Student: The target is the cell division protein ZapA from a candidate division WOR-3 bacterium: MPDLFSNVRGKRQIRFKNMEFEIFCDKEDEAILDEVVNFVESRFKEEEERLSRMRLDIDWATVLVNVIFDVAYRYLILKKDSDKLIESVKFNIHRIDAKLGGPQNA

The starting design is an 86-residue minibinder: MSESENNAELLEMLMQILMELASDSRMRPIAGFLFAMLLNPFTGNPSKVTIRFPRDSDDGPEFEITVRDKKGKGKKTLEVKIKLPN

Here is the predicted structure of the unmutated complex.
């Protein structure tokens, strides 16, 4: 039955921050894509709320970097030894903080 | 000092992280979505973002991100093709 529609690609439309996403993927991937979007939207909202509670301007680039590293960190934990992962993450986080001026906003 | 060089290094590092994620087919949708956000420098302006995940390719899978300014009626602002490992 699914082979009858093998040439049909799914189209998913998503709105996020002044962007309208048009995503072309296989129909099997549409459910996973919804979970991905919901996860990313939740992480952005949580980080924006954290910055707001600190009375800081919401910086879109900082939020995006944090989300990218959160996803990478979770993925690496699942695939590698925890000690090796911890050292790599610490090293990269210190490099990112230095470049973004993390503690200088006070 | 070279703040623009530091920003370029940061962007390169983030792109490498996303390429590593995209090499795993289960992470490919989230990597593609994050690529589109990272590469769109005008999130304050209305824009349309198209992401295509190729199904088959002789040279391996590739996805494409196109960003269009909505005020320009689809005038292309950015087009990036990202080649994925086999």
């Amino acid at each position: 039955m699914p082979d009858l529609f093998s040439n049909v690609r799914g189209k998913r439309q998503i709105r996020f921050k002044n962007m309208e996403f048009e995503i072309f993927c296989d129909k099997e991937d549409e459910a996973i894509l919804d979970e991905v979007v919901n996860f990313v939207e939740s992480r952005f909202k949580e980080e924006e709320e954290r910055l707001s509670r600190m009375r800081l301007d919401i910086d879109w680039a900082t939020v995006l970097v944090n989300v990218i590293f959160d996803v990478a960190y979770r993925y690496l934990i699942l695939k590698k030894d925890s000690d090796k992962l911890i050292e790599s993450v610490k090293f990269n986080i210190h490099r990112i903080d230095a470049k973004l001026g993390g503690p200088q906003n006070a | 000092m070279s703040e623009s060089e530091n920003n370029a290094e940061l962007l390169e590092m983030l792109m490498q992280i996303l390429m590593e994620l995209a090499s795993d087919s289960r992470m490919r949708p989230i990597a593609g979505f994050l690529f589109a956000m990272l590469l769109n420098p005008f999130t304050g302006n209305p824009s349309k973002v198209t992401i295509r995940f190729p199904r088959d390719s002789d040279d391996g899978p590739e996805f494409e991100i196109t960003v269009r300014d909505k005020k320009g009626k689809g005038k292309k602002t950015l087009e990036v093709k990202i080649k994925l490992p086999n």

How does it sit on the target?

Tutor: The structures and binding outcomes here are all predictions, with no affinity measurements behind them. The binder's first strand, from Ser47 onward, pairs backbone to backbone with the target strand spanning Glu20 to Phe24. Its second helix lays Ile30, Phe33, Leu34 and Met37 against a hydrophobic surface that includes the target's Phe21, Val40, Trp60 and Ile68. Its first helix runs along the target's Val65, Phe69 and Tyr75.

Student: What happens with E9R, L21R and L38I together?

Tutor: The binder's Glu9 starts in a salt bridge with the target's Lys99, while Leu21 rests on target Tyr75 and Leu38 on target Leu64. Predicted binding is far weaker, and the variant cannot be placed reliably. Reversing a charge and putting another into a hydrophobic contact could both hurt, but the three edits are not separated.

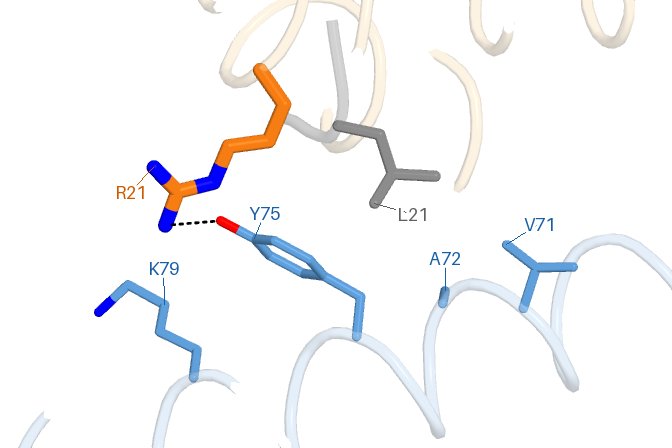
L21R is shown near target Val71, Ala72, Tyr75 and Lys79, with the old side chain gray, the new one orange and target residues blue. Dashes in these pictures mark polar contacts in a single prediction; the text counts only contacts that most of the models share.

Student: What about N6S, D24A and I30R?

Tutor: Binder Asn6 only grazes target Lys99, Asp24 hydrogen-bonds to target Tyr75, and Ile30 nestles among the target's Val36, Phe39, Val40 and Val71. This variant comes out far behind in the prediction, with no trustworthy binding arrangement. Burying arginine in that nonpolar patch is a plausible cause, though removing the hydrogen-bonding aspartate may also matter.

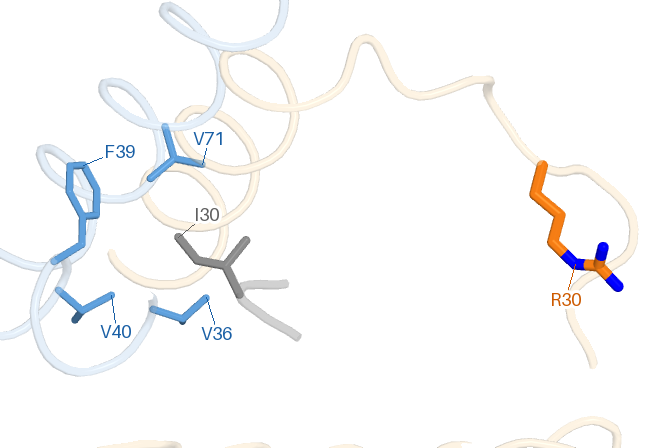
I30R is overlaid on the earlier design's pose, beside target Val36, Phe39, Val40 and Val71.

Student: And P29I by itself?

Tutor: Pro29, in the binder's second helix, hardly reaches the target's Ile32, Leu33 and Val36. The edit is predicted to improve binding, and this variant becomes the current lead. Ile29 packs against all three, plus target Asp29. The larger hydrophobic side chain probably fills space that proline leaves open.

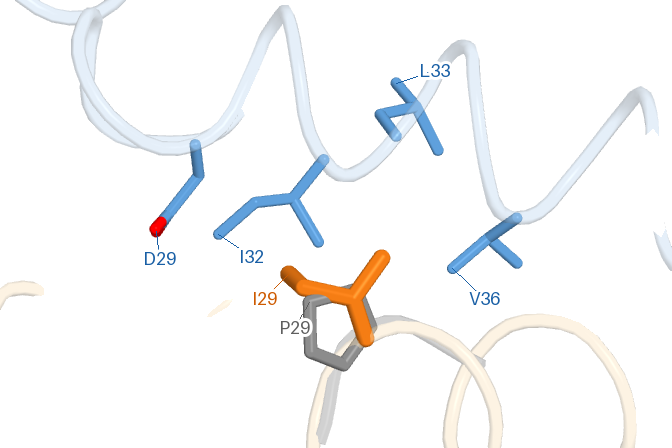
P29I is shown with target Asp29, Ile32, Leu33 and Val36.

Student: What does M13F do?

Tutor: In the current lead, Met13 on the binder's first helix lies against target Phe69. Computed binding is about the same, so methionine stays. Phe13 touches the same residue, suggesting that an aromatic ring adds little to this hydrophobic contact.

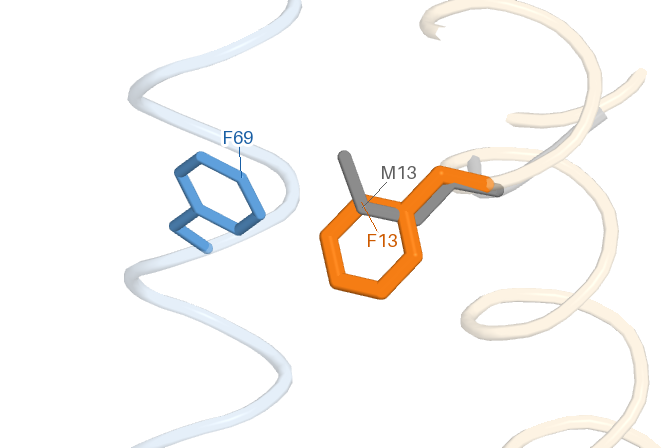
M13F appears next to target Phe69.

Student: How about T50N, in the binder's strand?

Tutor: Thr50 leans on target Phe24. With asparagine, computed binding goes down. Asn50 hydrogen-bonds to target Glu22 but gives up the Phe24 contact, and binder Thr43 loses target Trp60. Threonine's branched side chain may suit both the strand and the neighboring ring better.

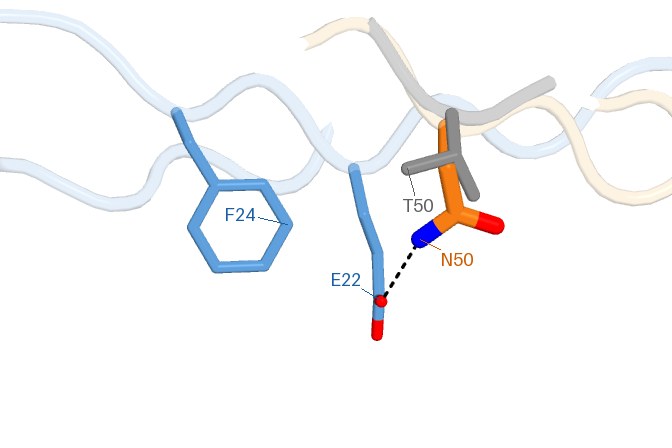
T50N is drawn with target Glu22 and Phe24.

Student: Suppose L34W, I51S and R55K come together?

Tutor: Binder Leu34 contacts the target's Val40, Ile68 and Val71. Ile51 covers target Phe21 and Ile23 within the strand pairing, and Arg55 lies against the like-charged target Arg9. The combination is predicted to impair binding severely, and no dependable complex emerges. Tryptophan may crowd its site while serine strips away hydrophobic packing, but neither can be blamed individually.

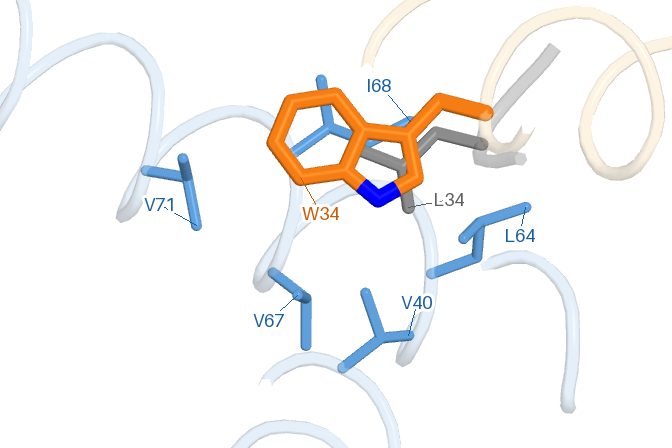
L34W is shown among target Val40, Leu64, Val67, Ile68 and Val71.

Student: What if the only edit is R55G?

Tutor: That removes the binder loop's arginine from beside target Arg9. Predicted binding is essentially unchanged, and the edit is not kept. Gly55 just brushes target Arg9 and Asp26. Relief from charge repulsion may offset the lost packing, or the position may simply contribute little.

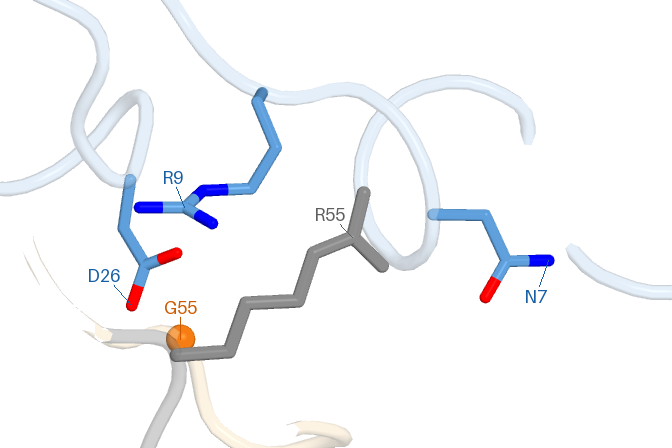
R55G appears with target Asn7, Arg9 and Asp26.

Student: How does I30L fare?

Tutor: Binder Ile30 sits against the target's Val36, Phe39, Val40 and Val71. The variant comes out about level in the prediction, so isoleucine remains. Leu30 keeps the Val36 and Val71 contacts, and binder Phe33 gains target Ile23. The site seems to tolerate a reshaped hydrophobic side chain of the same size.

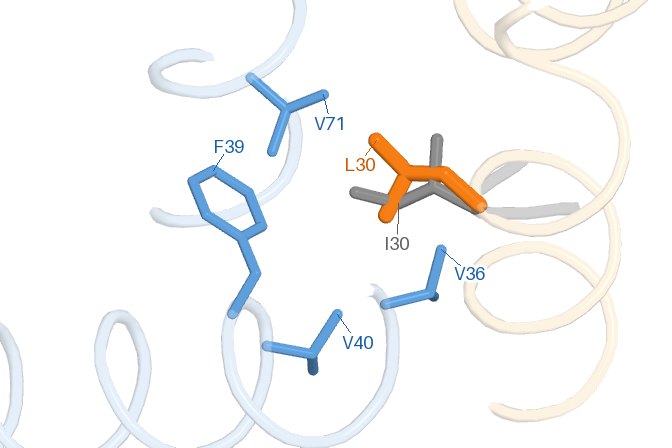
I30L is shown against target Val36, Phe39, Val40 and Val71.

Student: And F33Y paired with F53L?

Tutor: Binder Phe33 touches the target's Phe21, Val36, Val37 and Val40. Phe53 rests on target Ile23 and Cys25, with backbone hydrogen bonds to target Arg9 and Phe24. Predicted binding is stronger, and both edits join P29I in the current lead. Tyr33 exchanges target Val36 for Ile23, while Leu53 preserves its predecessor's contacts. Elsewhere, binder Leu34 loses target Val40 and Met37 loses target Met19. These shifts do not clearly explain the gain or say which edit supplies it.

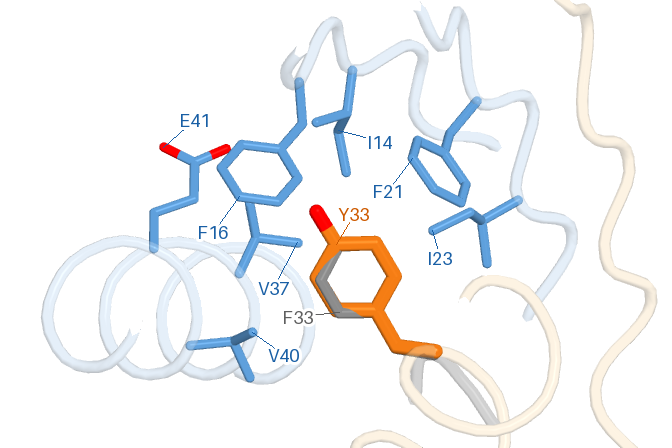
F33Y is drawn with target Ile14, Phe16, Phe21, Ile23, Val37, Val40 and Glu41.

Student: What comes of Y33F, K48Y and R52D?

Tutor: Binder Tyr33 contacts target Phe21, Ile23, Val37 and Val40, Lys48 skims target Glu20 and Glu22, and Arg52 lies on target Phe24. Computed binding goes down sharply. Phe33 keeps the same partners, Tyr48 meets target Glu20, and Asp52 forms a salt bridge with target Arg9 in place of the Phe24 contact. Binder Lys70 also loses its salt bridge to target Glu20. The strand edits look the likelier cause, though this variant cannot establish that.

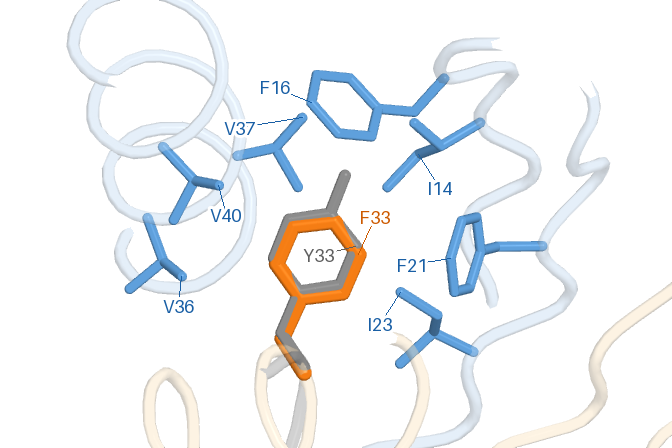
Y33F is shown with target Ile14, Phe16, Phe21, Ile23, Val36, Val37 and Val40.

Student: What about M37I with R52D?

Tutor: Binder Met37 reaches the target's Phe16, Phe21, Phe44, Trp60 and Leu64, and Arg52 covers target Phe24. The pair comes out far behind the current lead in the prediction. Ile37 retains the aromatic neighbors but loses Leu64, and Asp52 again trades Phe24 for target Arg9. Either loss of packing could contribute.

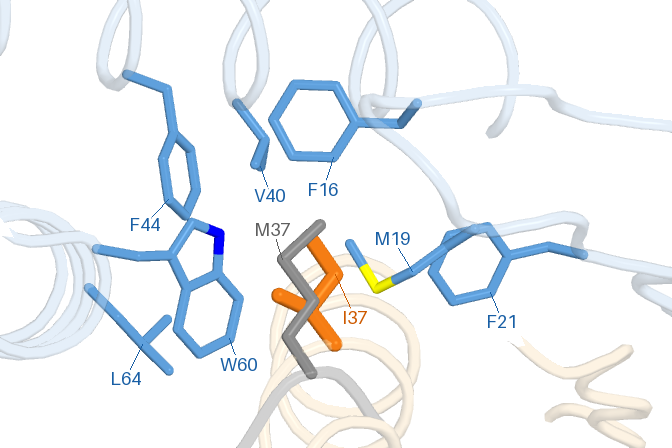
M37I appears among target Phe16, Met19, Phe21, Val40, Phe44, Trp60 and Leu64.

Student: And R52D alone?

Tutor: This isolates the binder arginine lying on target Phe24. Predicted binding is much weaker, so this edit could account for both preceding setbacks. Asp52 makes its salt bridge to target Arg9, but the Phe24 contact disappears, as do binder Ser47's backbone hydrogen bond to target Asn18 and Thr43's contact with target Trp60. Aspartate is short and generally a poor strand former, and the new charge pair probably cannot repay those costs.

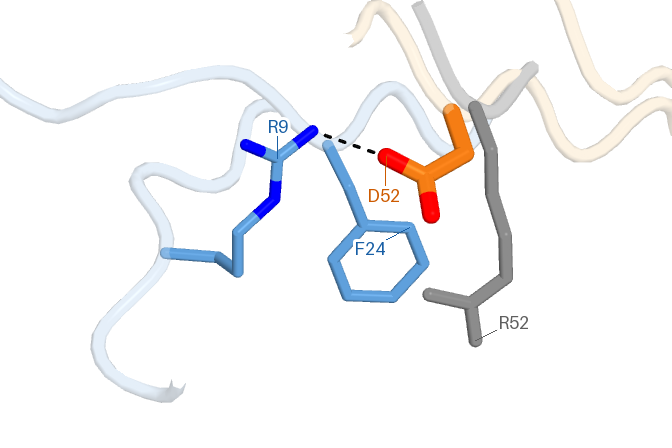
R52D is shown with target Arg9 and Phe24.

Student: What do A36G, M37I and L38V do in the binder's second helix?

Tutor: Ala36 has only glancing contact with target Phe21, Met37 occupies the target's aromatic cluster, and Leu38 meets target Leu64. Computed binding goes up, and all three edits enter the current lead. Gly36 still scarcely meets Phe21, Ile37 keeps the aromatic contacts while swapping target Leu64 for Met19, and Val38 holds on to Leu64. Binder Tyr33 gains a hydrogen bond to target Glu41, Ile17 reaches target Ile68 and Asn40 reaches target Met19, although Leu34 loses target Val71. Shorter side chains may let the helix settle more favorably, but the credit belongs to the set.

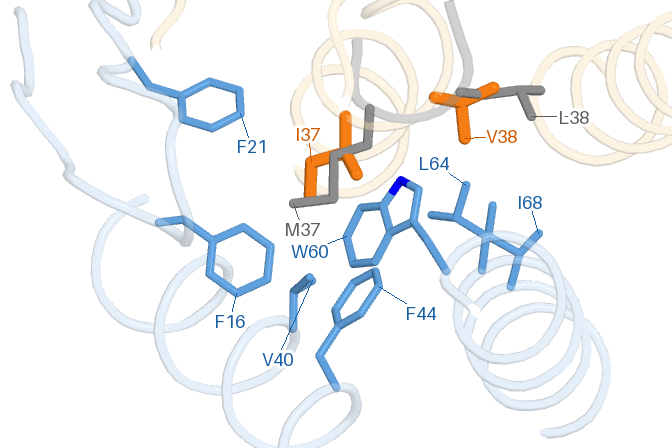
M37I and L38V are drawn with target Phe16, Phe21, Val40, Phe44, Trp60, Leu64 and Ile68.

Student: How does V49A compare?

Tutor: Val49 in the binder's strand touches target Met19 and Phe21, and its backbone pairs with target Glu20 and Glu22. The edit is predicted to impair binding. Ala49 keeps the backbone bonds and Phe21 but no longer reaches Met19. The lost hydrophobic cover apparently outweighs gains elsewhere, including a salt bridge from binder Arg55 to target Asp26.

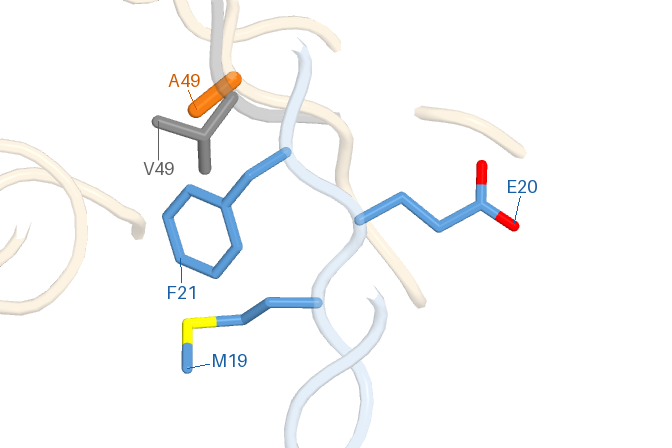
V49A is shown beside target Met19, Glu20 and Phe21.

Student: What happens when R52D accompanies P54R?

Tutor: Binder Arg52 rests on target Phe24, and Pro54, in the following loop, grazes target Arg9. Predicted binding is far weaker than for the current lead. Asp52 bridges to Arg9, which Arg54 hardly touches, and binder Leu53 loses its backbone hydrogen bond to that residue. Binder Lys48's salt bridge to target Glu22 goes too. A nearby arginine seems unable to replace the one on the strand.

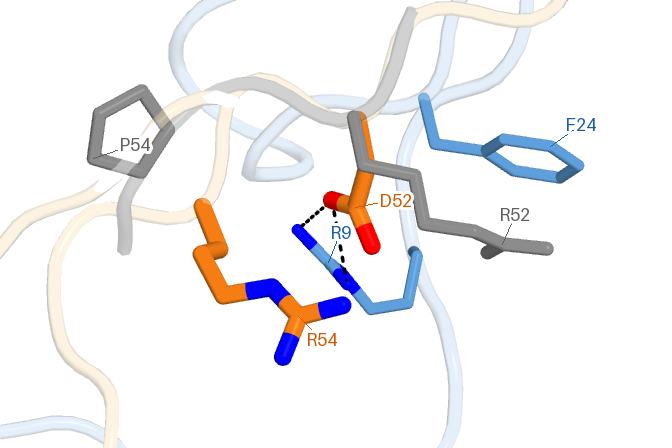
P54R and R52D appear with target Arg9 and Phe24.

Student: And I17Y, I29S and N45H?

Tutor: Binder Ile17 contacts target Ile68 and Phe69, Ile29 covers target Asp29, Ile32, Leu33 and Val36, and Asn45 lightly brushes target Asn18. The variant comes out far behind in the prediction, with too uncertain a placement to read contacts. Serine probably gives up isoleucine's packing, and tyrosine may be too bulky, but their effects are not separated.

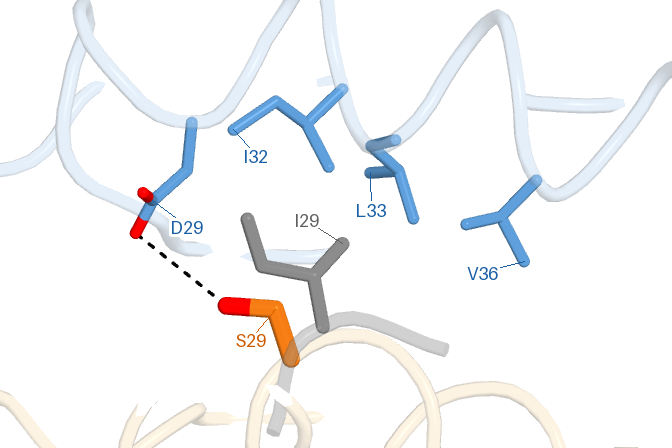
I29S is shown with target Asp29, Ile32, Leu33 and Val36.

Student: Which design is best overall?

Tutor: It is the one carrying P29I, F33Y, A36G, M37I, L38V and F53L: MSESENNAELLEMLMQILMELASDSRMRIIAGYLFGIVLNPFTGNPSKVTIRLPRDSDDGPEFEITVRDKKGKGKKTLEVKIKLPN

Its predicted binding is far stronger than the starting design's, and its interface is modelled with confidence.

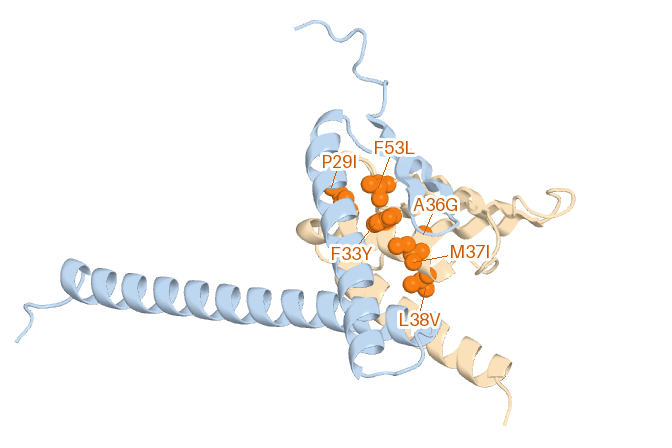
The final complex has the target in pale blue and the binder in pale orange, with side chains that differ from the start as orange spheres.

Student: So what does this target want from a binder?

Tutor: The predictions favor a paired strand whose side chains also cover the target's strand. Binder Val49 and Ile51 supply branched hydrophobic groups over target Met19, Phe21 and Ile23, Thr50 and the long Arg52 lie on target Phe24, and Leu53 meets target Ile23 and Cys25.

They also favor a largely nonpolar face on the binder's second helix: isoleucine at 29, isoleucine or leucine at 30, an aromatic ring at 33, leucine at 34, and compact hydrophobic residues at 37 and 38. Only Ile29's benefit is isolated, since Tyr33 arrives with Leu53, and Gly36 with Ile37 and Val38. On the first helix, Ile17 and Leu21 cover target Ile68, Phe69 and Tyr75.

The predictions argue against aspartate at binder position 52, asparagine at 50 and alanine at 49. Less directly, they discourage charged, polar or oversized residues on the hydrophobic face. Along this strand, a new salt bridge or hydrogen bond appears to be a poor exchange for existing packing.